# Nanobody swaps against a lipoyl-binding domain

A protein surface made of strands and loops asks two things of a binder: to pair with exposed backbone polar groups, and to cover greasy side chains without burying an unpartnered charge. Here the target was the lipoyl-binding domain of glycine cleavage system H protein from Legionella pneumophila, and the binder was a nanobody.

Target sequence: EVTVGITDHAQELLGDMVFVELPEIGDEVSAGQELGVVESVKAASDFYAPISGVVTAVNEAVGKNPALVNHDPYHEGWLVKLK

Starting nanobody: QVQLQESGGGLVQAGGSLRLSCAASGSLSGVILMGWYRQAPGKEREFVAGILRDGRTNYADSVKGRFTISRDNAKNTVYLQMNSLKPEDTAVYYCAVILGDYYGDVIIRIALEPYWGQGTQVTVSS

All structures and effects on binding below were computed, not measured. Numbering is sequential along each chain, not an antibody scheme. Every swap was in the binder and was judged against the parent, the best design up to that point.

## Trial 1: L33F

In CDR1, L33 lay against the target's A31 and G32. The swap was predicted to be deleterious, and no reliable pose emerged. An aromatic ring may have been too bulky so near the target's backbone.

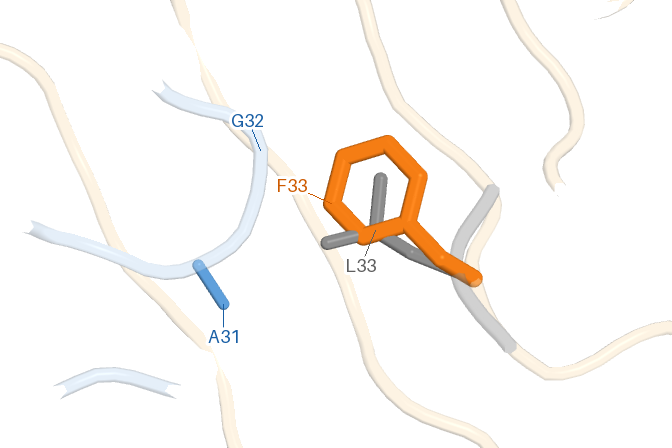
L33F overlaid on the parent's pose near target A31 and G32, with the old side chain gray, the new one orange and the target blue. Only one of the repeated predictions is pictured each time, with dashes for its possible hydrogen bonds; some don't hold up in repeat predictions, and the text doesn't count them.

## Trial 2: I32S/N58T/D105S/P114Q

I32 in CDR1 covered target P50, and P114 in CDR3 met target Y48. N58 in CDR2 grazed target A31 and S52, while D105 in CDR3 brushed target V2. The set was predicted to be deleterious, leaving the pose uncertain. Polar replacements for I32 and P114 may have sacrificed useful packing.

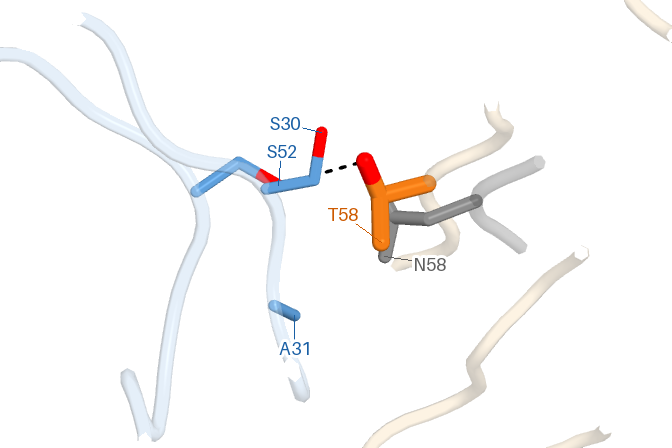
N58T beside target S30, A31 and S52.

## Trial 3: L52E/I98E/D101E/Y102P

L52 in CDR2 rested on target A31. In CDR3, I98 met target Y48, D101 skimmed target T7, and Y102 had no lasting partner. The prediction was deleterious, without a dependable pose. A charge at nonpolar position 98 or a backbone-restricting proline could have been responsible.

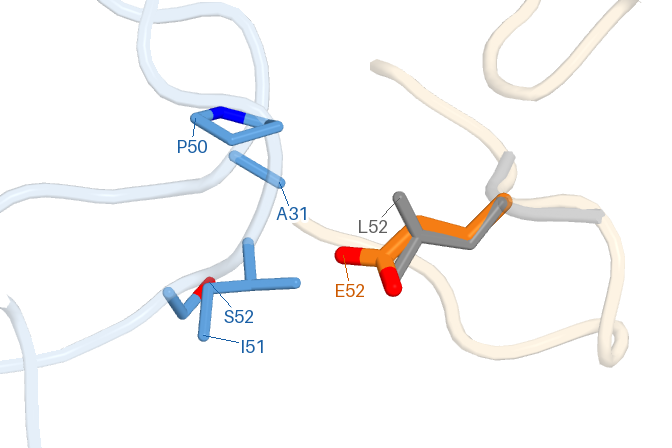
L52E overlaid on the parent's pose near target A31, I51 and S52.

## Trial 4: L52Y/I98L/R109N/L112I

L52 and I98 touched target A31 and Y48, respectively. In CDR3, R109 lay along target G5, I6, T7 and Y74, hydrogen-bonding to the tyrosine's backbone. L112 sat among target I6, A10, L14, V38, S45 and F47. These swaps were predicted to be deleterious together. With no trustworthy pose, none could be singled out.

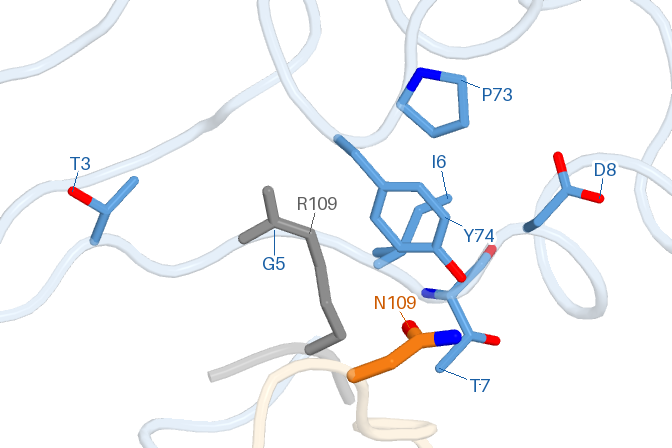
R109N overlaid on the parent's pose near target G5, I6, T7 and Y74.

## Trial 5: D101E

D101 only just reached target T7. Lengthening it was predicted to be beneficial, and this variant became the parent. E101 packed against target T7 and hydrogen-bonded to target Y74, although binder L33 lost contact with target G32. The extra methylene probably brought the same charge within reach of a partner.

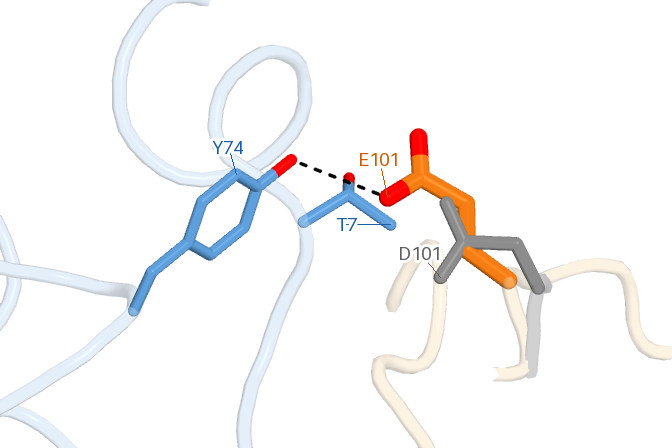
D101E beside target T7 and Y74.

## Trial 6: G100R/I107S/L112R

In CDR3, G100 grazed target T7, I107 brushed target V2 and T3, and L112 nestled among target I6, A10, V38, S45 and F47. The predicted effect was strongly deleterious, with the placement unresolved. Forcing arginine into the greasy patch around L112 was a plausible cause.

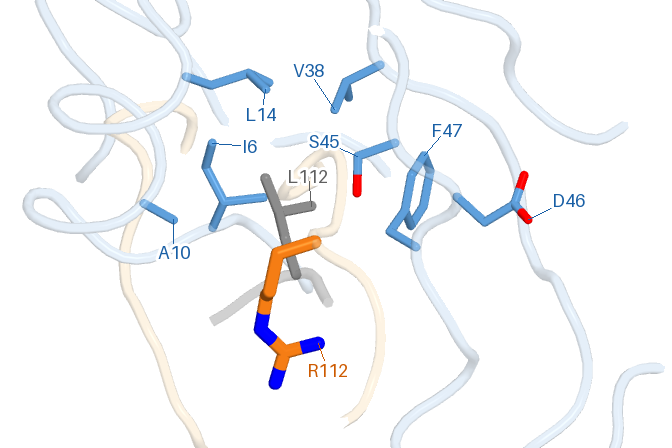
L112R overlaid on the parent's pose near target I6, V38 and F47.

## Trial 7: L52F

L52 leaned on target A31. This lone swap was predicted to be strongly deleterious and yielded no credible pose. The space beside that target loop may not accommodate a rigid ring.

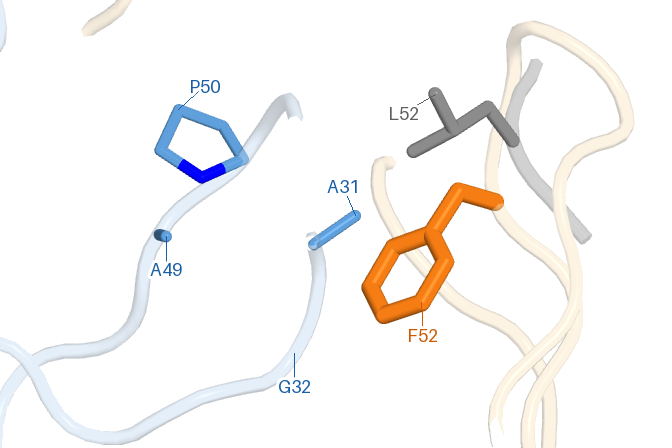
L52F beside target A31, G32 and P50.

## Trial 8: L52E/I98L/R109V

L52 contacted target A31, and I98 target Y48. R109 ran along target G5, I6, T7 and Y74, bonding to the backbone of target P73 and Y74. The combination was predicted to be beneficial and became the parent.

E52 kept target A31, added I51, and hydrogen-bonded to both the backbone and side chain of target S52. Binder N58 traded its bond to the backbone of target A31 for one to S52. L98 moved onto target P50, V109 retained arginine's packing without its bonds, and E101 lost its packing on target T7.

The polar network around target S52 likely helped, though no swap was isolated. L52E and I98L had each appeared in an unfavorable set, which shows how companions can obscure a swap's worth.

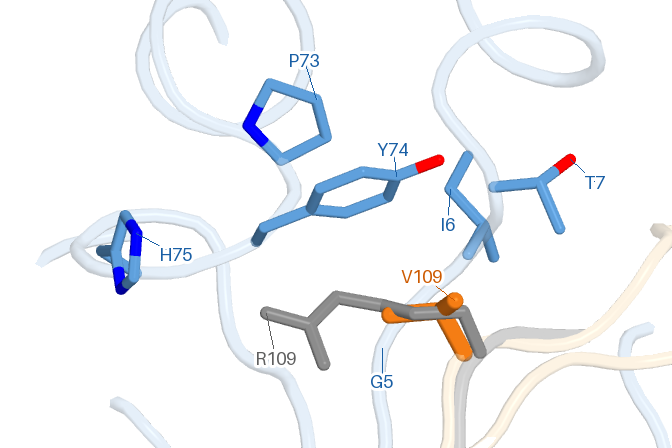
R109V beside target G5, I6, T7 and Y74.

## Trial 9: L33R/I107L/E113L

L33 touched target A31. I107 skimmed target T3 and Y74, and E113 in CDR3 skimmed target S45, D46 and Y48. A strongly deleterious effect was predicted, and no convincing pose was found. Like phenylalanine earlier, arginine may have crowded position 33.

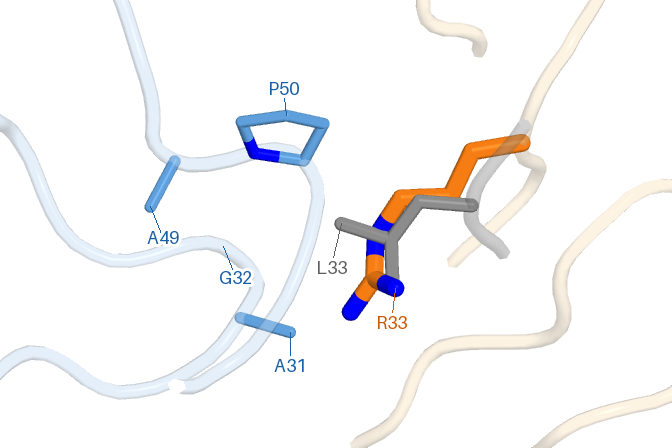
L33R beside target A31, G32 and P50.

## Trial 10: E52F/L98I/I107F

E52 bonded to target S52 and lay against A31 and I51. L98 covered target P50, while I107 grazed target T3 and Y74. The trio was predicted to be strongly deleterious, its pose undetermined. Phenylalanine cannot make E52's side-chain hydrogen bonds, which probably contributed.

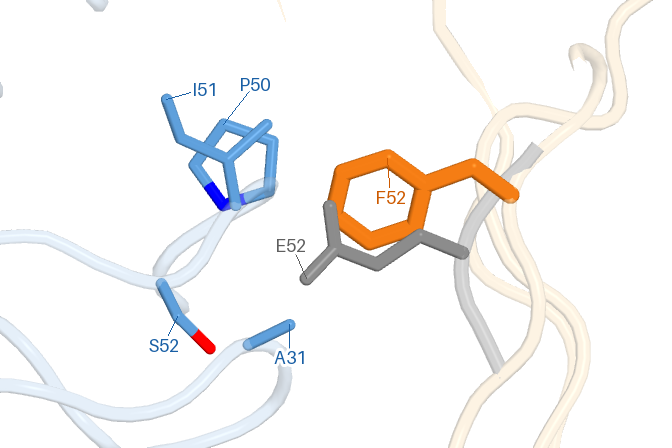
E52F beside target A31, I51 and S52.

## Trial 11: S29E/L99F/I108R/V109L

S29 in CDR1 and L99 in CDR3 had no persistent target partners. I108 covered target V2 and P50 and paired with the backbone of T3 and G5. V109 lay along target G5, I6, T7 and Y74. The prediction was beneficial, so all these swaps entered the parent.

R108 now lay against target I6, T7 and Y74. L109 packed against target V4, F47 and P50 and paired with the backbone of G5 and T7. Binder I107 inherited I108's role, and D105 replaced V106 in backbone pairing with target T3. E101 regained target T7, but both it and binder Y103 lost target Y74. E29 and F99 still made no regular contact.

CDR3 had apparently slid by one residue. Because side chains alternate faces along a strand, this could have let leucine face the hydrophobic surface while arginine stayed more exposed. Individual contributions remained unknown.

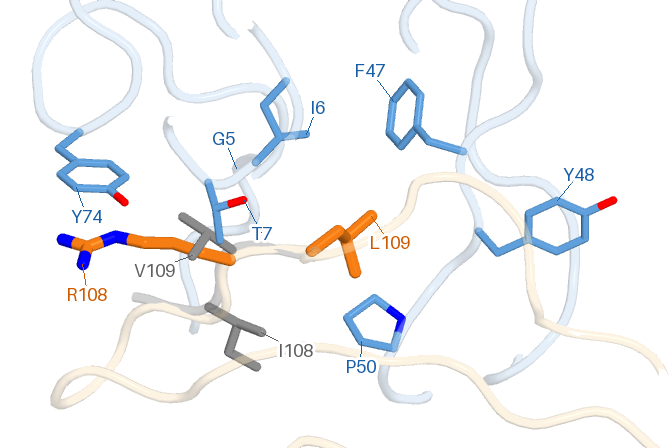
V109L and I108R beside target I6, T7, F47, P50 and Y74.

## Trial 12: Y102V/I107L/R108K/L109Q

Y102 brushed target I51, and R108 met target I6, T7 and Y74. I107 and L109 paired with the target strand, covering its V2 and V4, respectively, along with P50. The set was predicted to be strongly deleterious and gave no settled pose. Glutamine probably suited L109's hydrophobic surroundings poorly.

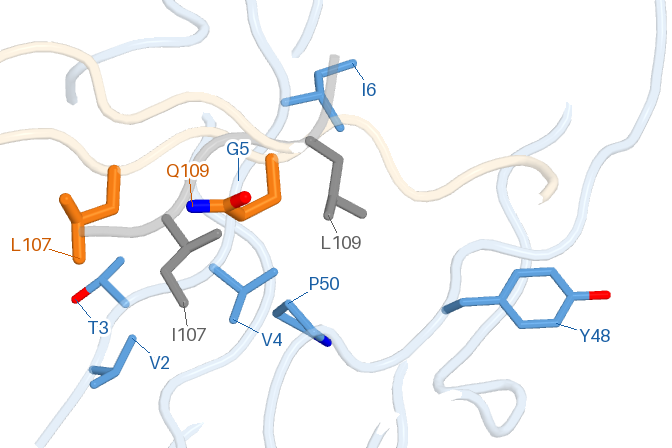
L109Q and I107L overlaid on the parent's pose near target V2, V4 and P50.

## Trial 13: N58L/V106H/E113I

N58 touched target S30 and bonded to S52. V106 rested on target T3, and E113 bonded to target S45 while contacting Y48. The predicted outcome was strongly deleterious, with no reliable placement. Replacing hydrogen-bonding side chains with hydrocarbons may explain it.

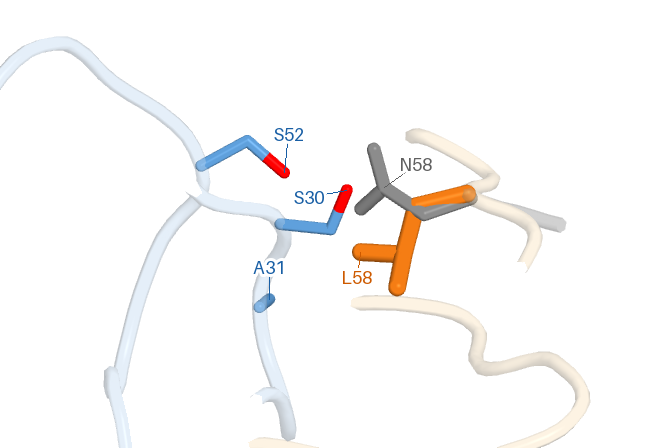
N58L beside target S30, A31 and S52.

## Trial 14: E52F/I110T/P114I

E52 bonded to target S52, I110 in CDR3 now only grazed target T7 and A10, and P114 met target Y48. This combination was predicted to be strongly deleterious, its pose unclear. Every variant with an aromatic residue at 52 had fared poorly, although the other swaps here might also have mattered.

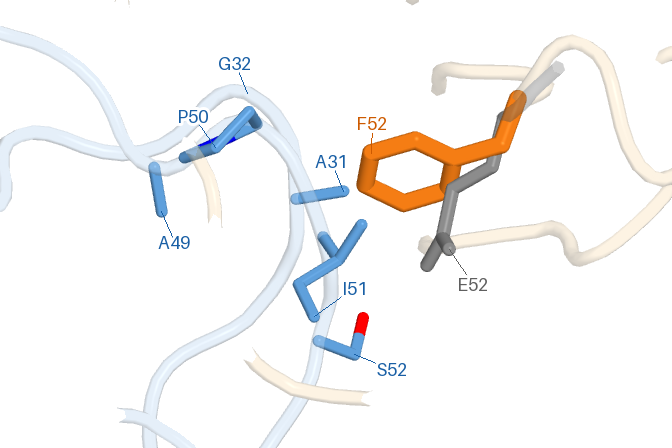
E52F overlaid on the parent's pose near target A31, I51 and S52.

## Trial 15: L33I/L109E/L112Y

L33 touched target A31, L109 covered target V4, F47 and P50, and L112 sat among target I6, L14, V38 and F47. Replacing these leucines was predicted to be strongly deleterious, and no dependable pose resulted. Burying a carboxylate at 109 or fitting tyrosine at 112 was likely costly.

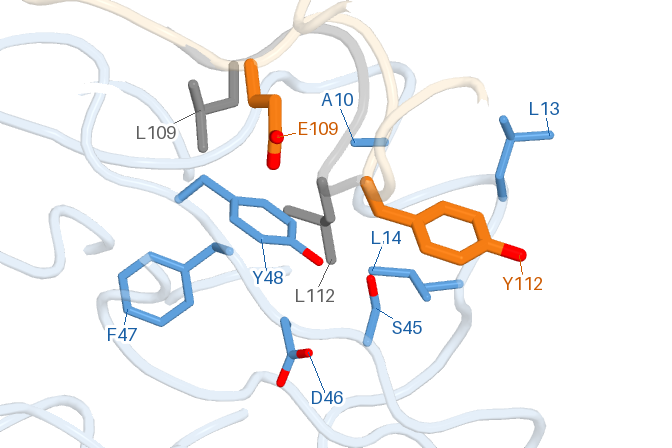
L109E and L112Y beside target L14, F47 and Y48.

## Trial 16: R108V

R108 lay against target I6, T7 and Y74. The swap was predicted to be deleterious. V108 kept those partners and added target G5, but binder E101 lost target T7 and L109 lost target V4. Arginine may therefore have helped position its neighbors, even though valine had served on this same patch in trial 8.

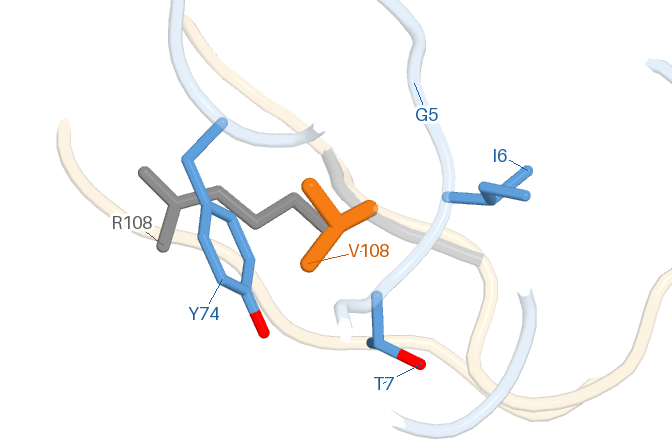
R108V beside target G5, I6, T7 and Y74.

## Trial 17: N58L

N58 contacted target S30 and hydrogen-bonded to S52. Even alone, this swap was predicted to be strongly deleterious, leaving no credible pose. Leucine is similar in size, so loss of the amide's bonding was the likely reason, and it could have sufficed to explain trial 13.

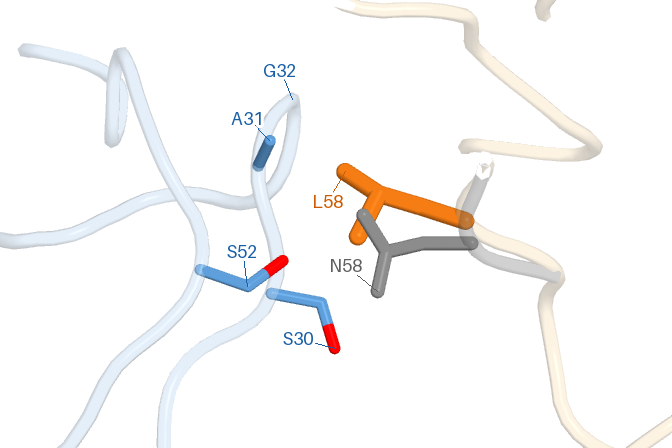
N58L overlaid on the parent's pose near target S30 and S52.

## Trial 18: L33A/R56Y/Y102W/L112I

L33 met target A31, R56 in CDR2 grazed target S52, and Y102 brushed target I51. L112 packed among target I6, L14, V38 and F47. The set was predicted to be strongly deleterious, with the pose unresolved. Shrinking L33 or moving the branch point at 112 may have spoiled the fit.

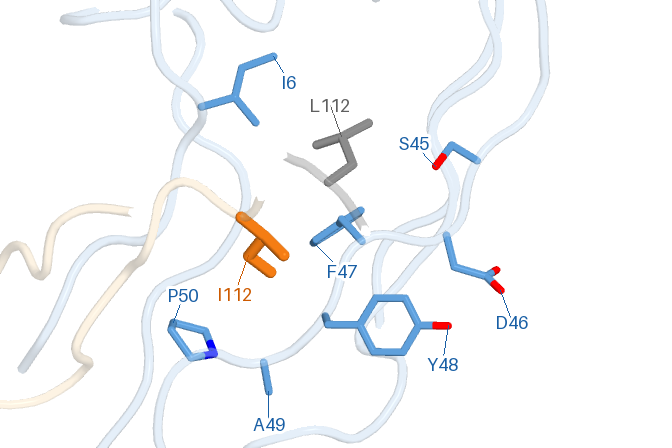
L112I overlaid on the parent's pose near target I6, S45 and F47.

## The resulting design

The best design came from trial 11 and carried S29E/L52E/I98L/L99F/D101E/I108R/R109L. Its predicted binding was far better than the start's, with a confidently modelled interface.

Final nanobody: QVQLQESGGGLVQAGGSLRLSCAASGSLEGVILMGWYRQAPGKEREFVAGIERDGRTNYADSVKGRFTISRDNAKNTVYLQMNSLKPEDTAVYYCAVLFGEYYGDVIRLIALEPYWGQGTQVTVSS

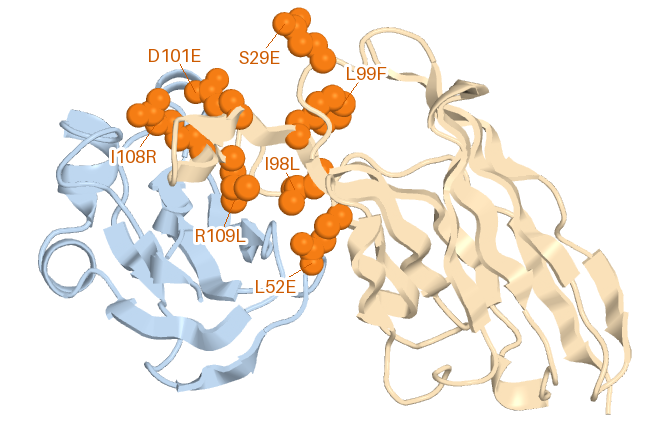
The final complex, with the target pale blue, the binder pale orange and side chains differing from the start as orange spheres.

## What this target wants

The predictions favor a CDR3 that pairs with the backbone of target T3, G5 and T7 through binder positions 105, 107 and 109. Aliphatic I107, L109 and L112 covered the target's hydrophobic surface, including V2, V4, I6, F47 and P50. Binder I32 and L98 also covered target P50, P114 met target Y48, and L33 and framework residues Y37 and F47 held the target's A31–Q33 loop.

Around that core, the predictions favor polar side chains with suitable reach: binder E52 and N58 at target S52, E101 near target T7, and R108 beside target Y74. Binder E113 also bonded to target S45.

They disfavor aromatics at binder positions 33 and 52, leucine at 58, and valine at 108. Polar or charged replacements for L109 and reshaping of L112 also look best avoided, though that evidence came only from combined swaps.